# Mutating a minibinder against a Thermophagus xiamenensis histidine kinase

The target is a histidine kinase from Thermophagus xiamenensis, possibly a single domain of it.

Target sequence: MSIQKSDDAPETIIKLSDLMRFVLTETQAQFIPLNKEIECINQYIDLQAMRLPKKTVVDFKVKGDVEQQIIAPLMLLPFVENAFKHGVSTHVESKILIHLDVKRDWLLFHAENKKEHQTIKKSTRIGLSNVVRRLELTYPQKHNLKIDESGNTFKVDLKINLS

Starting minibinder: MDKEKELIELQMETFDDMLQNLGFFLTEDLGMSPDEALKIVGKIEREAYKAFAKEFGSSFDEDYYKRDYKSLKKRFKKEVKKLK

Co-folded model of the target and the binder:
């Protein structure tokens, strides 16, 4: 029996539903394995790849000792989402950088996108203010967040002591 | 405590924002009809409400969560109307 794969929409909907259920499970915990947050980021990137113009390149890299680290849930994914929301263009080549590097108990996270004025019509009410507040509550004096919006590049550099 | 309750509320708001973005992704990027997207978003939201209530127990502020979700749903419905 040969079945032609001709409809990506149902498969995509299943993947999106699975991602949201995975995110829901993470949201119920105070801390999760860092690998679970990274897996969530991977799934998000895979979903975005289905709609990205061929001119958009995603550079996702993970380095260092991630296996035994824990993190509060959804501390990184909002920054990843922000990079995709503002960094995809149908007109020019663009690159989205998502880099994680773990050195001992320190997580170094970098997200970068070229500022593209694609659309503002679907902005979320949460933006980055919620995650900034959660960093303050969960990692007081154990984090540094730098957001650079100067020029035509949006850059996030986040350092968290995970111990 | 107030700090723990605030953190739980912020985590739930983060989830709800991602859920709203899912709804827009379904309609804007995948071409799904608004009615079908609302059914999917609503189903996930009902599951989330039950899970949050069960997991967070006394720290779960049902009134806050309902107000937050009501606002999210209102905004999504407004955007869906624009697509018609």
């Amino acid at each position: 029996m040969s079945i032609q794969k001709s409809d990506d929409a149902p498969e995509t909907i299943i993947k999106l539903s699975d991602l949201m259920r995975f995110v829901l499970t993470e949201t119920q915990a105070q801390f999760i394995p860092l690998n679970k947050e990274i897996e969530c980021i991977n799934q998000y990137i895979d979903l975005q790849a289905m709609r990205l113009p061929k001119k958009t390149v995603v550079d996702f890299k993970v380095k260092g000792d991630v296996e035994q680290q824990i993190i509060a849930p959804l501390m990184l994914l909002p920054f990843v989402e922000n990079a995709f929301k503002h960094g995809v263009s149908t007109h020019v080549e663009s690159k989205i950088l998502i880099h994680l590097d773990v050195k001992r108990d320190w997580l170094l996270f970098h997200a970068e996108n070229k500022k593209e004025h694609q659309t503002i019509k679907k902005s979320t009410r949460i933006g980055l203010s919620n995650v900034v507040r959660r960093l303050e509550l969960t990692y007081p004096q154990k984090h540094n967040l730098k957001i650079d919006e100067s020029g035509n590049t949006f850059k996030v550099d986040l350092k968290i002591n995970l111990s | 405590m107030d700090k723990e309750k605030e953190l739980i509320e912020l985590q739930m708001e983060t989830f709800d924002d991602m859920l709203q973005n899912l709804g827009f992704f379904l309609t804007e990027d995948l071409g799904m009809s608004p009615d079908e997207a609302l059914k999917i978003v609503g189903k996930i939201e009902r599951e989330a409400y039950k899970a949050f209530a069960k997991e967070f127990g006394s720290s779960f502020d049902e009134d806050y969560y309902k107000r937050d979700y009501k606002s999210l749903k209102k905004r999504f419905k407004k955007e869906v109307k624009k697509l018609k």

All structures and changes in binding described here are computed predictions, not measurements.

## F15W and D68W

The starting design is the first parent. Its F15, in helix 1, lies against target M20, V23 and L24, while D68, in helix 3, makes no lasting contact. With tryptophan at both, the mutant is predicted to bind more weakly and is dropped. W15 meets the same residues, W68 adds nothing, and binder F25 and F52 lose contacts. The larger ring at 15 may crowd the interface.

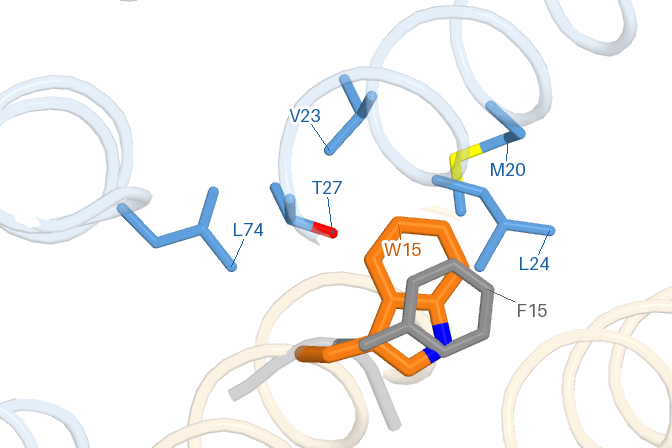
Binder F15W with target M20, V23, L24, T27 and L74; in close-ups the old side chain is gray, the new one orange and target residues blue. Here and below, any dashes link polar atoms that lie close in one sampled model; the text counts only contacts that most of the models share.

## K43P and I44F

In binder helix 2, K43 sits near the similarly charged target R21, and I44 touches target M20. Replacing them is predicted to be beneficial, and this mutant becomes the parent. P43 makes no persistent contact, while F44 spans target S17, M20 and R21. Relief of charge repulsion and broader packing are both plausible causes.

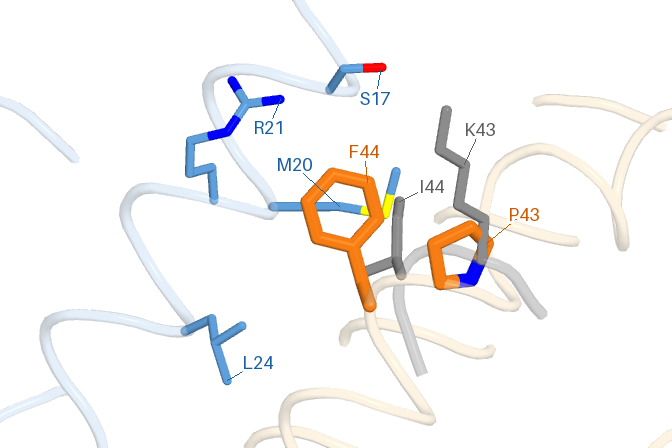
Binder I44F and K43P near target S17, M20, R21 and L24.

## K3Y and F15R

Binder K3 rests on target L137, and F15 now covers target V23, L24 and T27. Computed binding goes down, so the parent stays. Y3 keeps the L137 contact, but R15 lets go of V23. A charged group probably suits this largely nonpolar patch poorly.

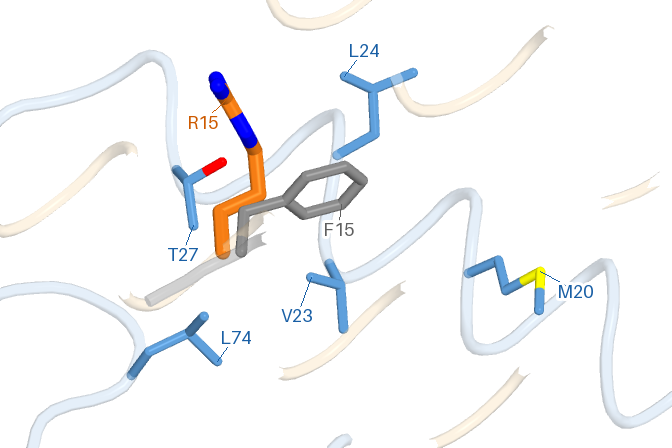
Binder F15R beside target M20, V23, L24, T27 and L74.

## E4L and L10E

Binder E4 only grazes target Q30, whereas L10 nestles among target N130, R133 and R134. The mutant scores far below the parent in predicted binding and is discarded. L4 remains peripheral, and E10 loses N130 without forming a salt bridge to either arginine. Leucine's fit against the carbon stems of these side chains seems to matter more than opposite charge.

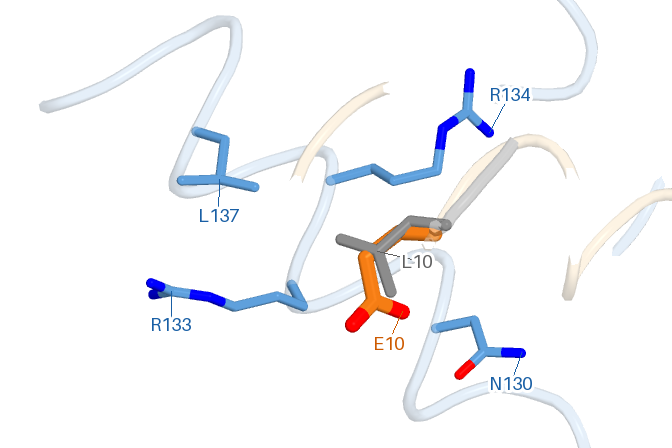
Binder L10E among target N130, R133, R134 and L137.

## L7I and Q11L

Binder L7 contacts target R134 and L137. Q11 leans on R134 and hydrogen-bonds to the backbone of target T27. The pair of mutations is predicted to be neutral and is not kept. I7 retains only L137, while L11 gives up the hydrogen bond and lies against target T27, L74 and R134. The added packing may offset the losses.

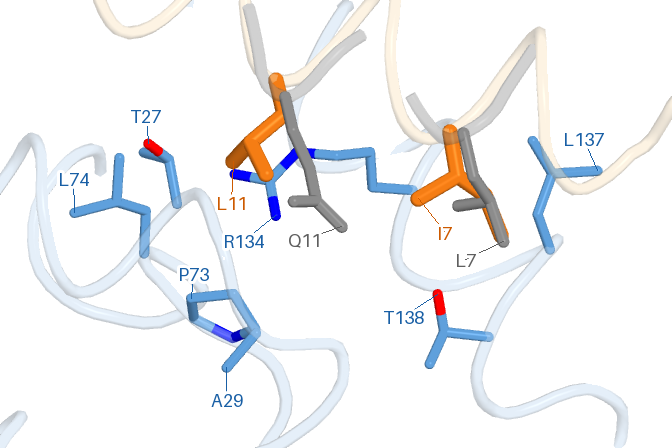
Binder Q11L and L7I with target T27, A29, P73, L74, R134, L137 and T138.

## M18T, L19F and D29Q

Along binder helix 1, M18 touches target L77, L19 touches target M20, and D29 forms a salt bridge with target R51. The triple mutant is predicted to bind more tightly and takes over as parent. T18 hydrogen-bonds to target E81, F19 stays on M20, and Q29 keeps touching R51 without the salt bridge. Binder L22 and F25 also reach target Y44 and Q48, respectively. The new hydrogen bond and larger ring may both help, but their effects cannot be separated.

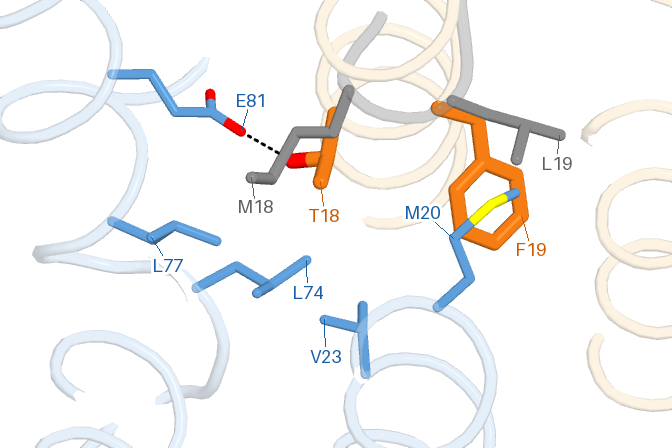
Binder M18T and L19F with target M20, V23, L74, L77 and E81.

## Q11K and F15V

In this parent, binder Q11 leans on target R134, and F15 contacts target V23, T27 and L74. Computed binding goes up, and both mutations are carried forward. K11 hydrogen-bonds to the target backbone at T27 and A29. V15 holds V23 and T27, and binder F19 now reaches V23 too. A smaller residue at 15 may leave room for the ring one helical turn away, though the lysine could also contribute.

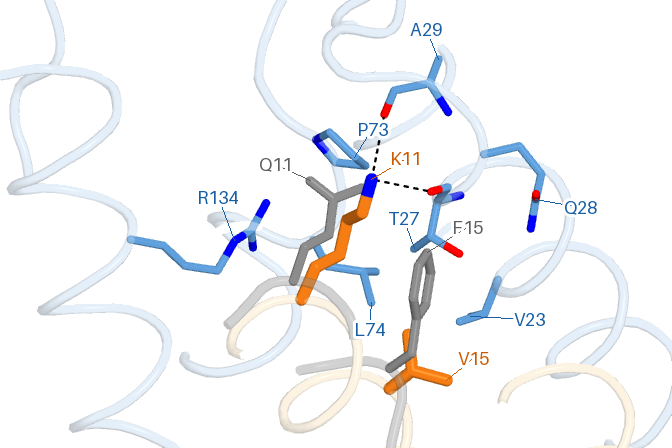
Binder Q11K and F15V with target V23, T27, Q28, A29, P73, L74 and R134.

## F19L and A51G

Binder F19 now spreads over target M20, V23 and L24, while A51, in helix 2, just brushes target Q28. These mutations are predicted to be deleterious and are left behind. L19 reaches only M20, and G51 stays marginal. Reduced hydrophobic coverage is the likely cost, although glycine may also loosen the helix.

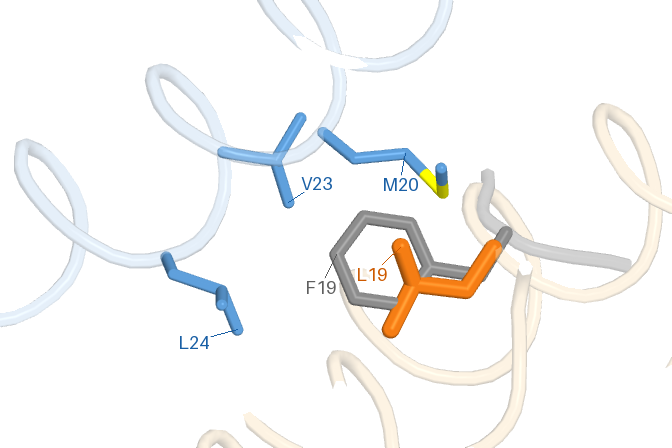
Binder F19L against target M20, V23 and L24.

## A48G and A51N

Binder A48 and A51 make only glancing contact with target L24 and Q28, respectively. Predicted binding is essentially unchanged, and the parent stands. N51 settles against Q28, G48 hardly reaches L24, and binder L22 loses target Y44. This stretch of helix 2 appears to contribute little.

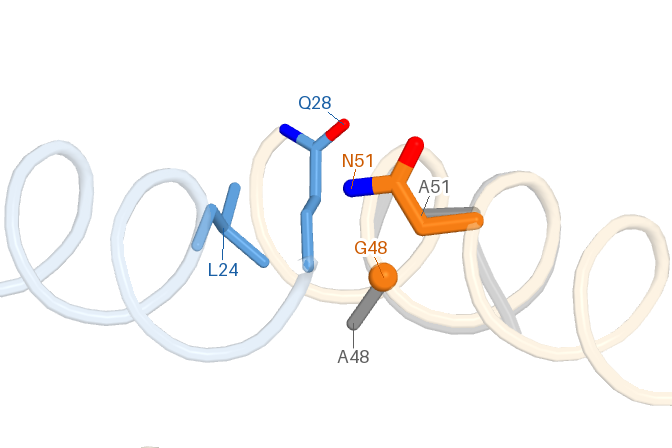
Binder A51N and A48G near target L24 and Q28.

## Q29V and I40L

Binder Q29 lies along target R51, and I40, in helix 2, meets target I13. The mutant scores level with the parent in predicted binding and is not adopted. Both new side chains keep those partners, and binder E28 gains a salt bridge to R51. Position 29 apparently need not be polar.

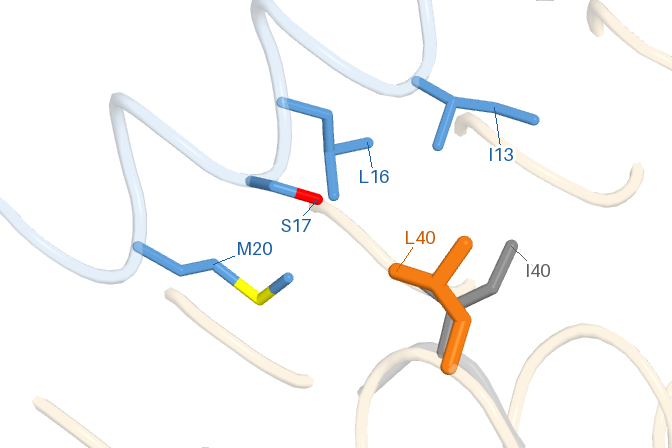
Binder I40L near target I13, L16, S17 and M20.

## L7I and K11Q

Binder L7 touches target R134 and L137, while K11 bonds to the target backbone at T27 and A29. The predicted effect is neutral, so the parent is retained. I7 again loses R134. Q11 keeps the T27 bond, hydrogen-bonds to R134 and touches target P73. Glutamine seems an adequate substitute, hinting that the earlier gain did not depend on lysine.

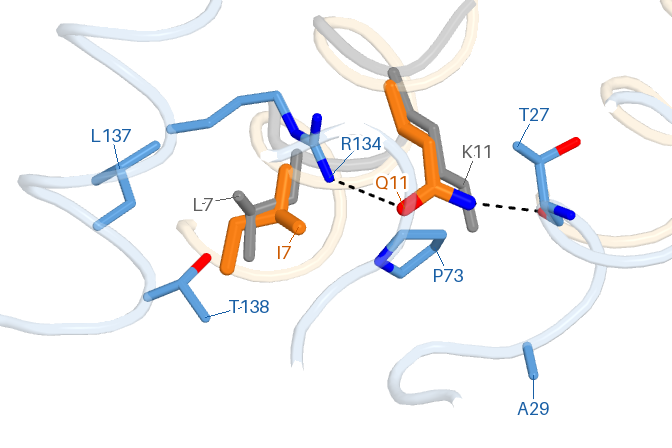
Binder K11Q and L7I with target T27, A29, P73, R134, L137 and T138.

## F19I and V41F

Binder F19 covers target M20, V23 and L24, and V41 meets M20 from helix 2. The mutant is predicted to bind more weakly and is set aside. I19 misses V23, and F41 gains no new partner. New hydrogen bonds from binder L10's backbone and T14 to target N130 apparently do not compensate, and a ring at 41 seems not to replace one at 19.

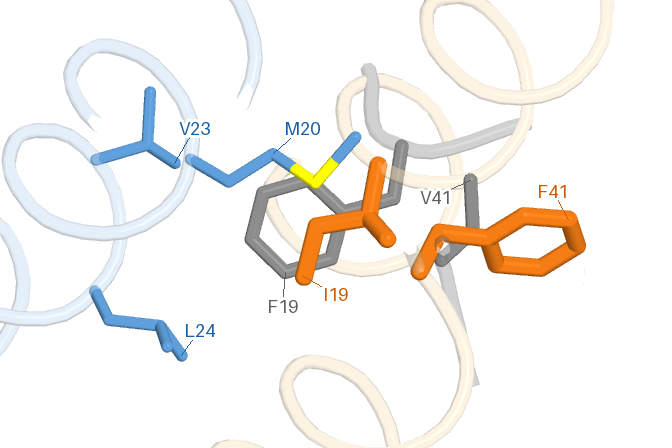
Binder F19I against target M20, V23 and L24.

## F19L and Q29S

Here binder F19, on target M20, V23 and L24, changes together with Q29, on target R51. Computed binding drops, leaving the parent in place. L19 again keeps only M20, and the short S29 scarcely reaches R51. Both mutations remove packing, so either could be responsible.

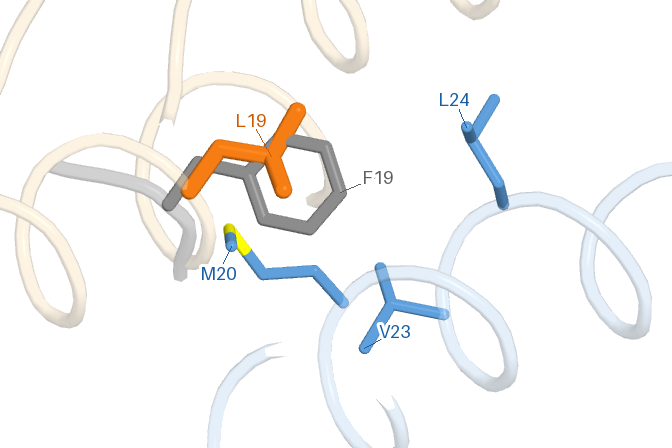
Binder F19L beside target M20, V23 and L24.

## L10R and E47I

Binder L10 sits among target N130, R133 and R134, while E47 skims target L24. The mutations are predicted to be strongly deleterious and are rejected. I47 makes closer contact with L24. R10 hydrogen-bonds to N130 but brings positive charge close to R133. Repulsion may contribute here, yet glutamate also fared badly, suggesting that position 10 prefers an uncharged, nonpolar side chain.

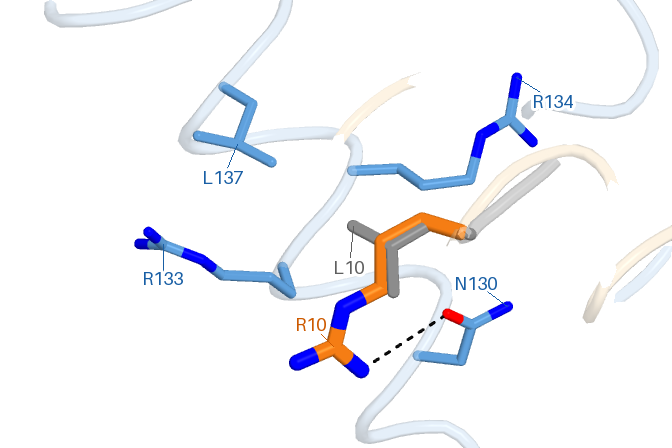
Binder L10R among target N130, R133, R134 and L137.

## L7I, M32L and K84Q

Binder L7 contacts target R134 and L137, M32 reaches from a loop to target I13, and the terminal K84 has no stable partner. Computed binding holds about steady, and the parent continues. I7 keeps only L137, and neither L32 nor Q84 engages the target consistently. The contact between M32 and I13 looks dispensable.

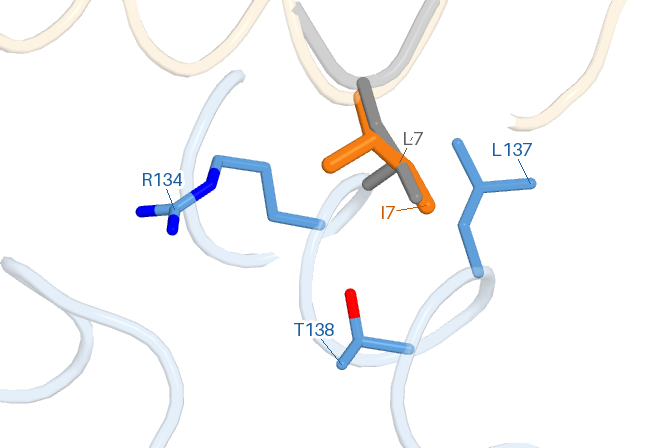
Binder L7I near target R134, L137 and T138.

## L7I, E13K and K84Q

The same mutations at binder L7, on target R134 and L137, and at the free K84 now accompany one at E13, which hydrogen-bonds to target N130. The set is predicted to be neutral and goes no further. I7 and Q84 behave as before, and K13 touches N130 without the bond. That bond seems to be worth little, perhaps because water competes for it.

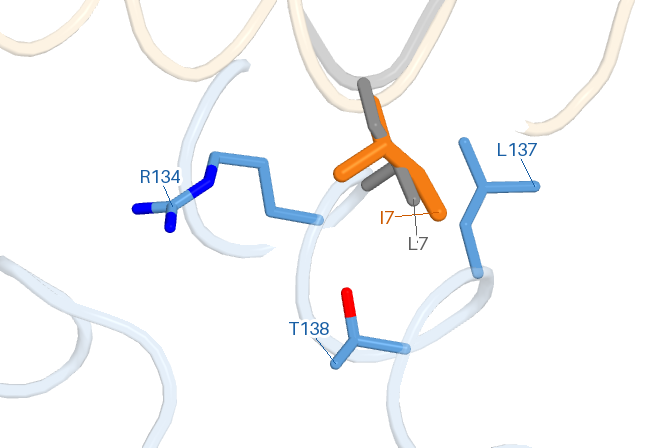
Binder L7I beside target R134, L137 and T138.

## F19W, I40L and F44L

Binder F19 covers target M20, V23 and L24, I40 touches target I13, and F44 spans target S17, M20 and R21. The mutant is predicted to bind much more weakly, so the parent remains. W19 hydrogen-bonds to the M20 backbone but loses V23, L40 leaves I13, and L44 retains only M20. Since I40L was tolerated in an earlier mutant, replacing the phenylalanines around M20 is the likelier cause.

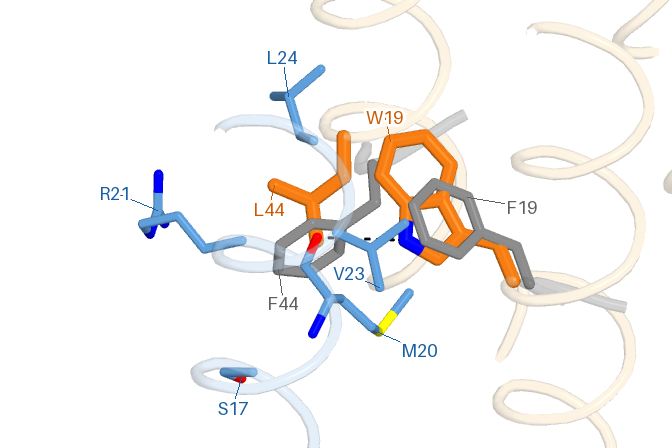
Binder F19W and F44L with target S17, M20, R21, V23 and L24.

## F19L and Q29E

Binder F19, over target M20, V23 and L24, is now mutated alongside Q29, next to target R51. In predicted binding the mutant scores below the parent, and it is not kept. L19 once more touches only M20, and E29 meets R51 without a salt bridge. Three different partner mutations have accompanied F19L with the same result, pointing to the missing ring as the common cause.

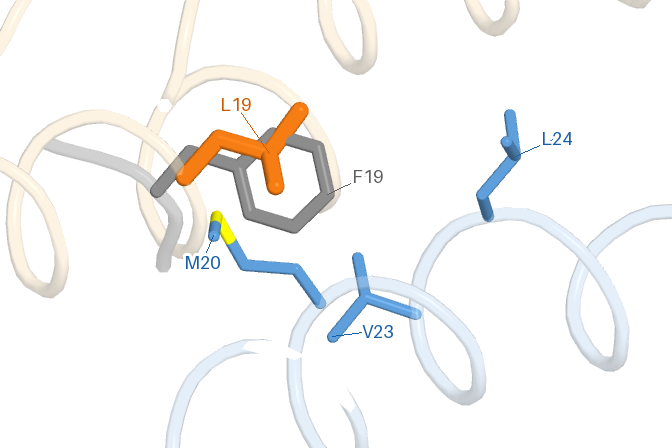
Binder F19L with target M20, V23 and L24.

## The final design and what the predictions favor

The best design carries Q11K, F15V, M18T, L19F, D29Q, K43P and I44F. It is predicted to bind far more tightly than the starting design, and its modelled interface is confident.

Final sequence: MDKEKELIELKMETVDDTFQNLGFFLTEQLGMSPDEALKIVGPFEREAYKAFAKEFGSSFDEDYYKRDYKSLKKRFKKEVKKLK

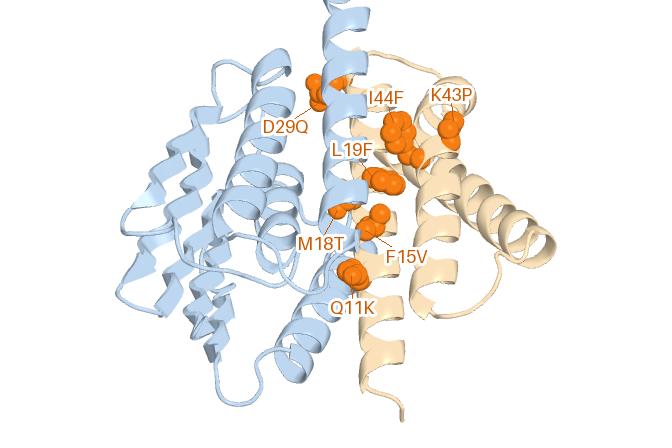
The final complex, with the target pale blue, the binder pale orange and side chains that differ from the start as orange spheres.

The predictions favor hydrophobic coverage of the target helix bearing M20, V23 and L24. Phenylalanine at binder 19 spans all three, and phenylalanine at 44 covers M20 along with target S17 and R21. Beside F19, a small nonpolar valine suits binder 15. Binder L22, F25, L26 and L30 extend the packing toward target L16 and T12, though they were never varied.

Against target N130, R133 and R134, the predictions favor leucine at binder 10. Threonine at binder 18 offers a hydrogen bond to target E81, and lysine or glutamine at 11 can bond to the target backbone at T27. Binder positions 7, 13, 29, 32, 48, 51 and 84 appear to tolerate some substitution.

The predictions disfavor either charge at binder 10, leucine, isoleucine or tryptophan at 19, and tryptophan or arginine at 15. Shrinking F44 or placing a positive residue near target R21 also looks unfavorable. Because every mutation came with at least one other, these preferences are inferences, firmest where they recur, at positions 10 and 19.